Target, an anti-sigma factor antagonist from Streptomycetaceae: MAPLAVEVRRTPSNAAVCTLSGDLDIETLEPAREALDHLLAQRPPALVVDLGRVDFCDSSGLNLLLQTRMAAAEADLPFHLAALSGPVRHLLELTGAKAVFTIHDTVDAALPADR

Starting minibinder, 70 residues: EERRRRRERELRELQRWKRGLEERLAALRREAEEGGYDKAEVMRAIDMFEQLLRMLDVLIEEIEEKIRRD

In silico complex, binder last:
């Protein structure tokens, strides 16, 4: 039983930020899938996934991120990953998936500037 | 037309990633055949790459179909 915490917020510019904490795998990912699907349906100006507190991610977790990216692309919705933890960074590097995501060092760097 | 160009760019990115996965998978299979301390770990990596390739095949087909309909 490796729980996953999902926190969602909207920024002052109305961007959606989804923060995942814990393990992102086949047994834990459904709350994240539900949250991301709901956020996509709201069509925010940007969707950012904060992965800084993800302790473990397997191929199912990666598949969820990729599916969300593709859905966002079809909706012309900017989709960003931010603050990769070591385990997530290693998975993206191992698989080469880093090339297909827009990745930022911090959530703030992923947000539209009000300037 | 801008949507078509975006989809074509996405298709090229996914196809490039797919080729990279295929090359790495071939290398992993050779490692598994040669044996070693972590054969079980190599087999798990092989399984992960095969799952990703199946996912990519589906996504690529979906994008190609949308381009054909446009």
């Amino acid at each position: 039983m490796a729980p996953l915490a999902v926190e969602v917020r909207r920024t002052p510019s109305n961007a959606a930020v989804c923060t995942l904490s814990g393990d992102l795998d086949i047994e834990t990912l459904e709350p994240a899938r539900e949250a991301l699907d709901h956020l996509l349906a709201q069509r925010p100006p940007a969707l950012v996934v904060d992965l800084g507190r993800v302790d473990f991610c397997d191929s199912s977790g990666l598949n969820l991120l990729l599916q969300t990216r593709m859905a966002a692309a079809e909706a012309d919705l900017p989709f960003h990953l931010a603050a990769l933890s070591g385990p997530v960074r290693h998975l993206l590097e191992l698989t080469g998936a880093k090339a297909v995501f827009t990745i930022h060092d911090t959530v703030d760097a992923a947000l539209p500037a009000d300037r | 037309e801008e949507r078509r160009r975006r989809r074509e760019r996405e298709l090229r990115e996914l196809q490039r990633w797919k080729r990279g996965l295929e090359e790495r998978l071939a290398a992993l299979r050779r490692e598994a055949e040669e044996g070693g301390y972590d054969k079980a770990e190599v087999m798990r990596a092989i399984d992960m790459f095969e799952q990703l390739l199946r996912m990519l095949d589906v996504l690529i087909e979906e994008i190609e179909e949308k381009i054909r309909r446009d």

The site was a mostly helical surface. The target offered a nonpolar patch around Leu62, Leu66, Met70, Leu91, Leu94, Thr95, Ala97 and Val100, together with polar Ser59, Asn63 and Gln67 and charged Arg69, Glu74 and Asp76. The binder laid two helices across it. Below, target residues are labelled as such, and all others belong to the binder.

All structures and binding outcomes here were computed, and none was measured. Each mutant was made from the best design so far, the incumbent, and compared with it.

Lys66Glu changed a helix 2 lysine that lay against target Glu74 and formed a salt bridge with it. Predicted binding was reduced, and the starting design stayed. Glu66 put a negative charge near the target glutamate, so attraction had probably turned to repulsion. On helix 1, Arg6 also lost its hydrogen bond to the backbone of target Ala73, and Glu10 its salt bridge to target Arg69.

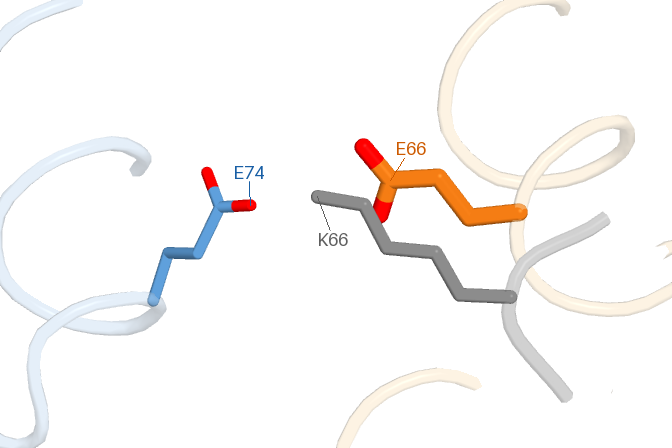
Lys66Glu beside target Glu74, with the old side chain gray, the new one orange and the target residue blue. The close-ups each come from a single predicted structure, whose polar contacts are dashed; the discussion ignores those that don't recur across predictions.

Met55Asp replaced a helix 2 methionine that touched target Asn63, Leu66 and Gln67. The result was a predicted gain, and this mutant became the incumbent. Asp55 kept only the contact with target Asn63, and Met48 no longer rested on target Thr95. A short polar side chain may have suited the neighbouring amide better, although the contacts alone did not explain the gain.

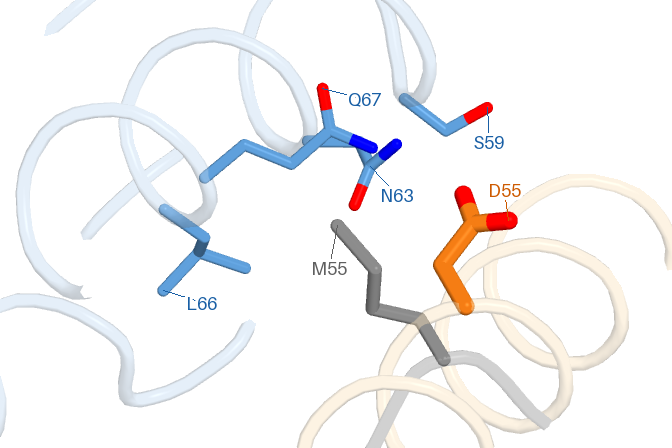
Met55Asp with target Ser59, Asn63, Leu66 and Gln67.

Arg6His altered a helix 1 arginine that hydrogen-bonded to the backbone of target Ala73 and paired with target Asp76. The mutant underperformed in silico and was dropped. His6 only grazed target Ala73. Being shorter and mostly uncharged, histidine presumably could replace neither the reach nor the charge of arginine.

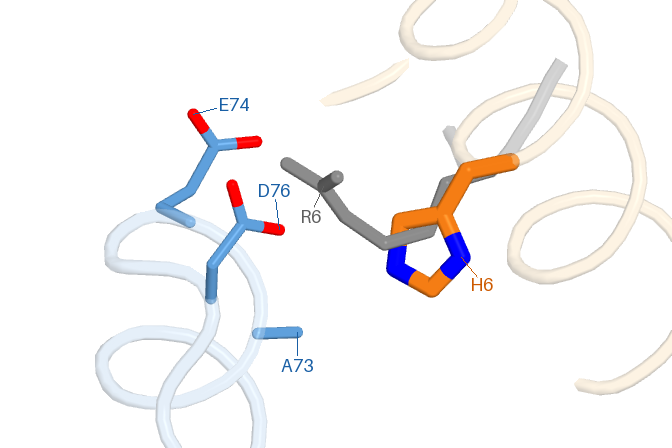
Arg6His with target Ala73, Glu74 and Asp76.

Met48Lys changed the helix 2 methionine resting on target Leu91 and Leu94. A large predicted loss followed, and Met48 was kept. No reliable bound arrangement emerged, so there were no new contacts to interpret. A plausible cause was the cost of drawing a charged amine out of water and against two leucines.

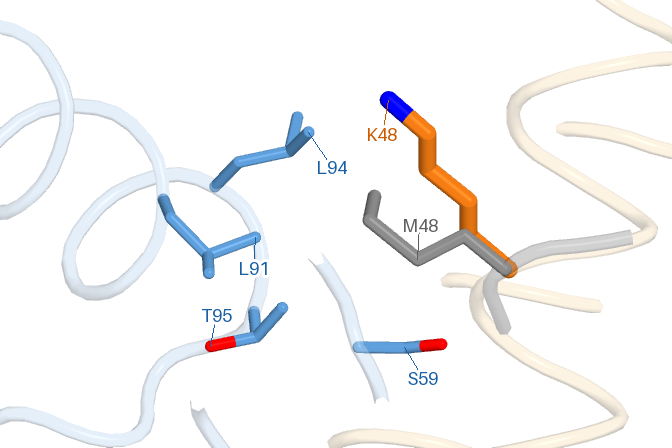
Met48Lys with target Ser59, Leu91, Leu94 and Thr95.

Glu13Ile replaced a helix 1 glutamate that formed a salt bridge with target Arg69. Predicted binding was improved, and the mutation was carried forward. Ile13 made only light contact with target Arg69 and Val100, while Glu10 settled against target Ala73 and Lys66 eased away from target Glu74. Isoleucine may have suited the edge of the nonpolar patch, and an exposed salt bridge is often worth little because water competes for both charges.

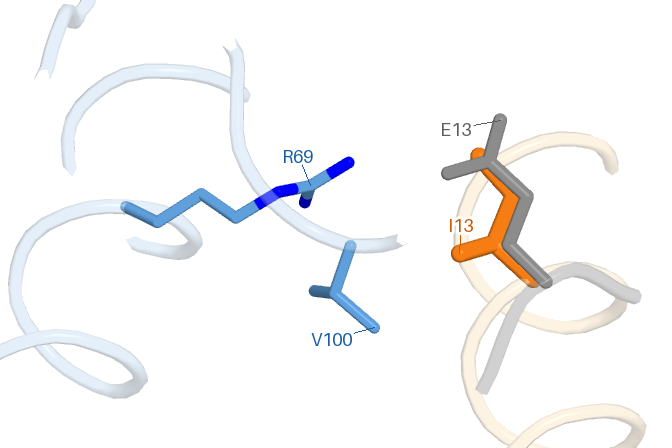
Glu13Ile with target Arg69 and Val100.

Trp17Leu+Ala45Asp changed both helices. On helix 1, Trp17 had covered target Leu66, Gly96, Ala97 and Val100 and hydrogen-bonded to the backbone of target Thr95; on helix 2, Ala45 had no lasting contact. The pair outperformed the incumbent in silico and took its place. Leu17 retained target Leu66 and Ala97, Asp45 brushed target Leu94, and Met48 gained target Ser59. Glu10 and Leu14 lost contact with target Met70, and Arg24 lost a hydrogen bond to the backbone of target Leu94. The smaller leucine may have let the helices seat differently, but neither mutation was tested alone, so neither could be credited.

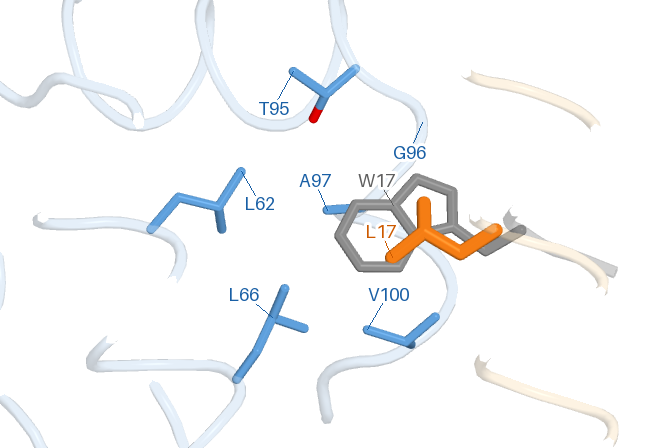
Trp17Leu with target Leu62, Leu66, Thr95, Gly96, Ala97 and Val100.

Gln51Phe put an aromatic ring in place of a helix 2 glutamine that lay against target Ser59. Predicted binding was greatly reduced, and the incumbent stood. Phe51 still touched target Ser59, but Met48 no longer did. A bulky nonpolar ring was probably a poor neighbour for that small hydroxyl side chain.

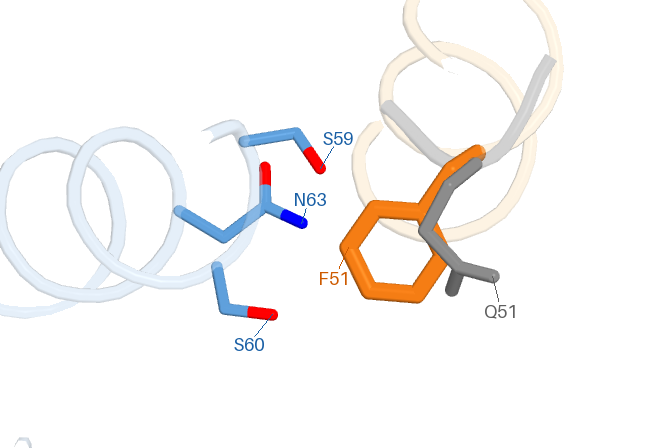
Gln51Phe with target Ser59, Ser60 and Asn63.

Arg7His+Ile13Glu changed two helix 1 residues: Arg7, paired with target Glu74, and Ile13, which by now sat against target Val100. The mutant underperformed by a wide margin in silico and was discarded. His7 hydrogen-bonded to target Glu74, and Glu13 recovered its salt bridge to target Arg69. Arg6 gained a salt bridge to target Asp76 and Arg24 engaged target Leu94 and Thr95, while Met48 left target Ser59. The added polar contacts apparently did not repay the loss of the charge at 7, the nonpolar contact at 13, or both.

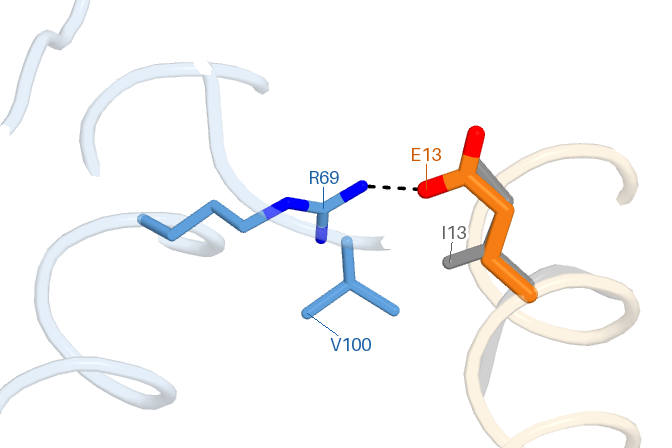
Ile13Glu with target Arg69 and Val100.

Met48His altered the methionine that now spanned target Ser59, Leu91 and Leu94. The predicted loss was large, and methionine stayed. His48 lay against target Asp58 instead, and new contacts from Arg24 to target Thr95 and from Asp45 to target Leu94 did not compensate. Taken with the lysine mutant, this suggested that the two target leucines needed a flexible nonpolar partner at position 48.

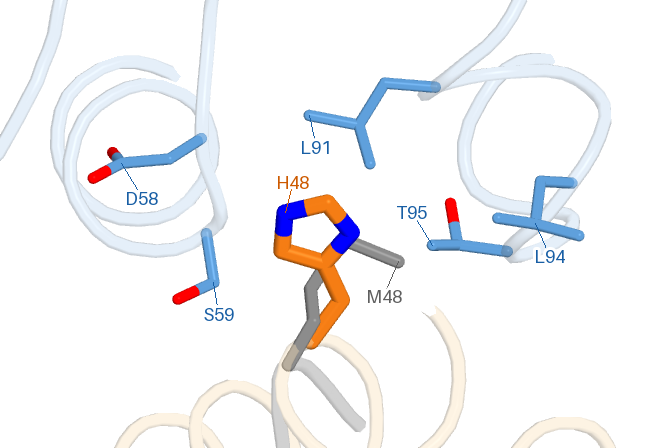
Met48His with target Asp58, Ser59, Leu91, Leu94 and Thr95.

Arg6Glu reversed the charge of the arginine, which in this incumbent leaned on target Asp76. Predicted binding was reduced, so the mutation was not kept. Glu6 held no persistent contact, although Arg24 reached target Thr95 and Leu52 reached target Ser59. As with histidine, the likely cost was removing a long, positive side chain from an acidic part of the target.

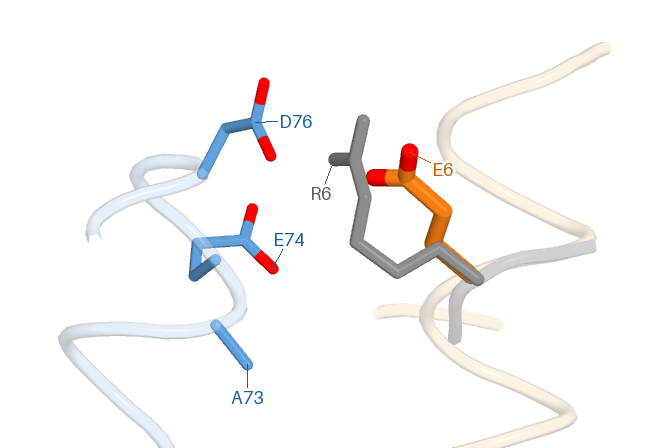
Arg6Glu with target Ala73, Glu74 and Asp76.

Glu10Lys reversed a helix 1 charge that paired with target Arg69, in a side chain that also touched target Ala73. It brought a large predicted loss, and Glu10 remained. The binder could not be placed on the target with confidence. Repulsion between the lysine and target Arg69 was a reasonable explanation, though only an inferred one.

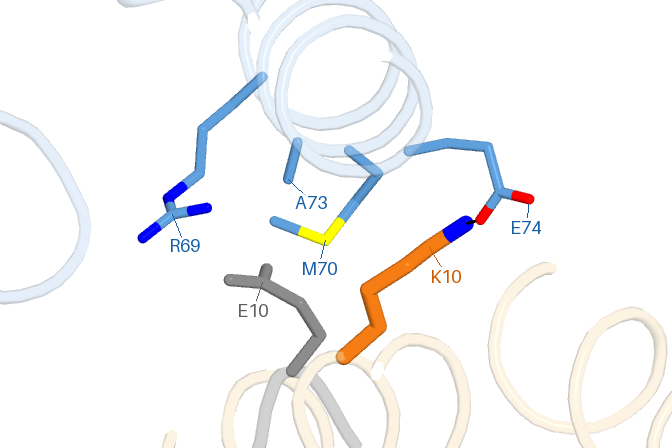
Glu10Lys with target Arg69, Met70, Ala73 and Glu74.

Phe49Asn+Lys66Arg changed two helix 2 residues. Phe49 had pressed against target Leu94 and Thr95, whereas Lys66 only skimmed target Glu74. Predicted binding was sharply reduced, and neither mutation was retained. Asn49 scarcely reached the ring's former partners. Arg66 formed a salt bridge with target Glu74, Arg6 hydrogen-bonded to that residue's backbone, and Arg24 and Asp45 gained target Thr95 and Leu94, respectively. Losing the ring's nonpolar surface was the likelier cause, but the two mutations were not separated.

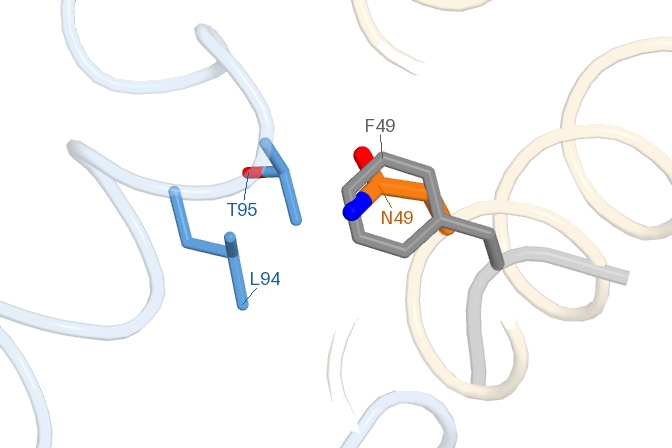
Phe49Asn with target Leu94 and Thr95.

Ala32Leu+Gln51Asp combined a helix 1 position that had no regular contact with the glutamine beside target Ser59. Predicted binding was essentially unchanged, and the incumbent stayed. Leu32 found no partner, Asp51 touched target Ser59 only lightly, and Met48 lost its contact with that serine. Since the same Met48 contact vanished here at no evident cost, its loss alone probably did not explain the Gln51Phe result.

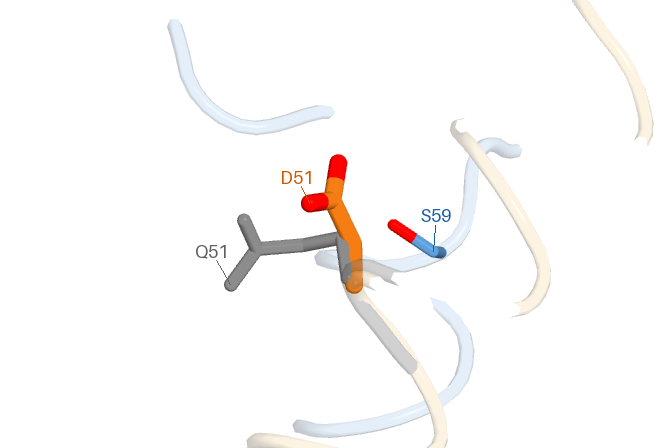
Gln51Asp with target Ser59.

Ile13Glu+Lys66Met replaced the isoleucine on target Val100 and the lysine at the fringe of target Glu74. In silico the pair underperformed heavily, and it was set aside. Glu13 again paired with target Arg69, and Met66 hardly met target Glu74. Arg24 gained a hydrogen bond to the backbone of target Leu94 and a contact with target Thr95. Both mutants that restored Glu13 had thus fared poorly, in line with the earlier predicted gain from Glu13Ile alone, although each also removed a positive charge near target Glu74.

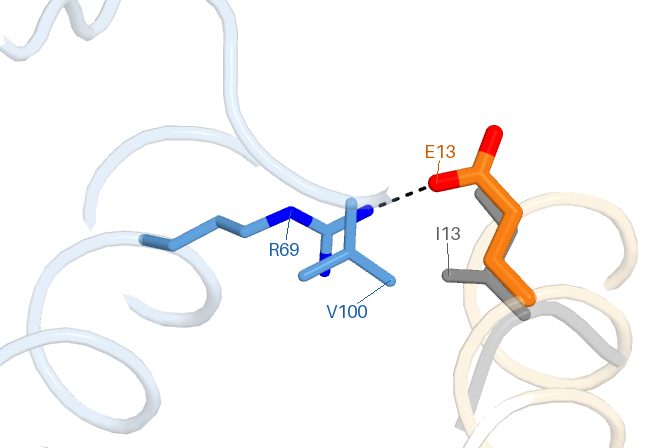
Ile13Glu shown against target Arg69 and Val100.

Lys66Tyr changed only that lysine, with its faint contact to target Glu74. The outcome was a predicted loss, and lysine was kept. Tyr66 lay against target Glu74, Arg6 traded target Asp76 for a hydrogen bond to the backbone of target Glu74, and Arg24 met target Thr95. Together with Lys66Glu, this suggested that positive charge mattered more here than close contact.

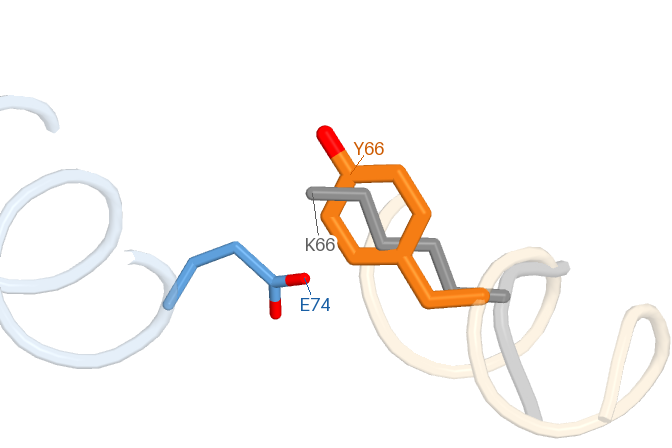
Lys66Tyr with target Glu74.

Glu22Gln neutralized a helix 1 glutamate that had no sustained contact with the target. The mutant performed about level with the incumbent in silico and was not adopted. Gln22 also stayed clear of the target, which probably explained the indifference. New contacts from Arg24 to target Thr95 and from Leu52 to target Ser59 brought no evident benefit.

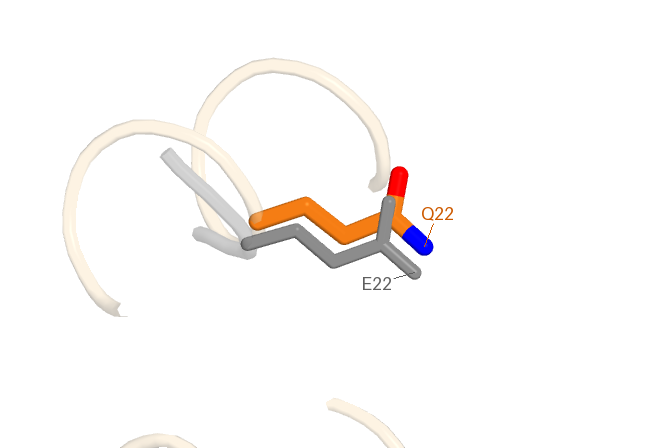
Glu22Gln, with no target residue near enough to be drawn.

Gln51Asp, on its own, shortened the side chain beside target Ser59 and gave it a charge. There was no appreciable predicted gain or loss, and Gln51 remained. Asp51 only just reached the target serine. The position seemed to tolerate either polar residue, in contrast to phenylalanine.

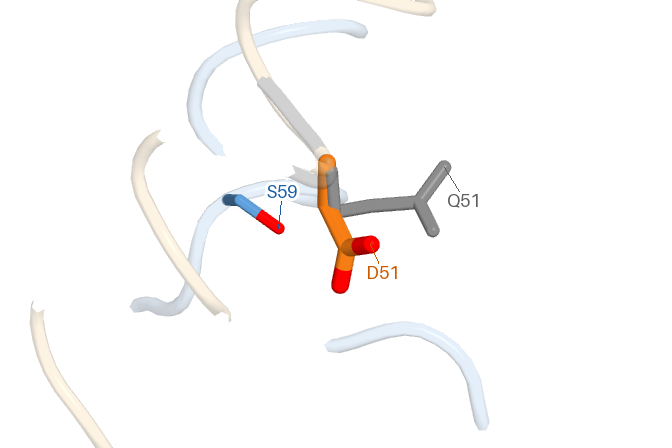
Gln51Asp beside target Ser59.

The best design overall was therefore Glu13Ile+Trp17Leu+Ala45Asp+Met55Asp. Its predicted binding was greatly improved over the start, and its interface was modelled with confidence.

Final sequence: EERRRRRERELRILQRLKRGLEERLAALRREAEEGGYDKAEVMRDIDMFEQLLRDLDVLIEEIEEKIRRD

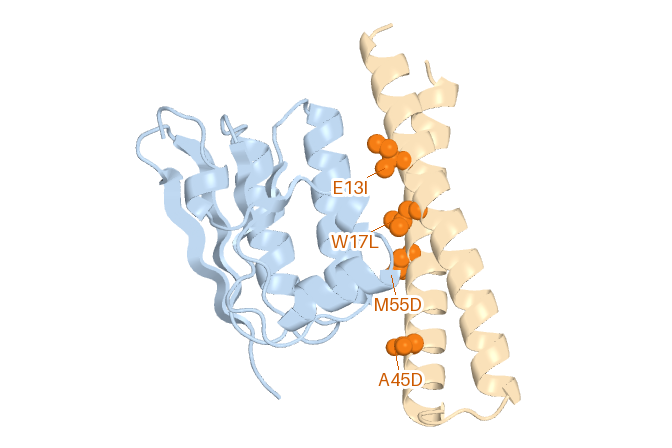
The whole final complex, with the target pale blue, the binder pale orange and the side chains that differ from the start as orange spheres.

The predictions favored a nonpolar core drawn from both helices. On helix 2, Met48 covered target Leu91 and Leu94, and Phe49 met target Leu94 and Thr95; the case for methionine was direct, while that for phenylalanine rested on a double mutant. On helix 1, they favored isoleucine at 13 against target Val100, and Leu17, introduced along with Asp45, against target Leu66 and Ala97. Leu21, Leu52 and Leu59 completed the modelled core over target Leu62, Leu66, Met70 and Thr95, but were never varied.

Around that core, the predictions favored polar side chains and matched charges: aspartate at 55 by target Asn63, glutamine or aspartate at 51 by target Ser59, and glutamate at 10 opposite target Arg69. Near target Glu74 and Asp76 they favored positive residues at 6 and 66, while Arg3 and Arg7, neither tested alone, supplied modelled salt bridges to target Glu74. The changes to avoid were a polar or charged residue at 48, a bulky ring at 51, reversed charges at 6, 10 or 66, and giving up the nonpolar residue at 13 for the sake of an extra salt bridge.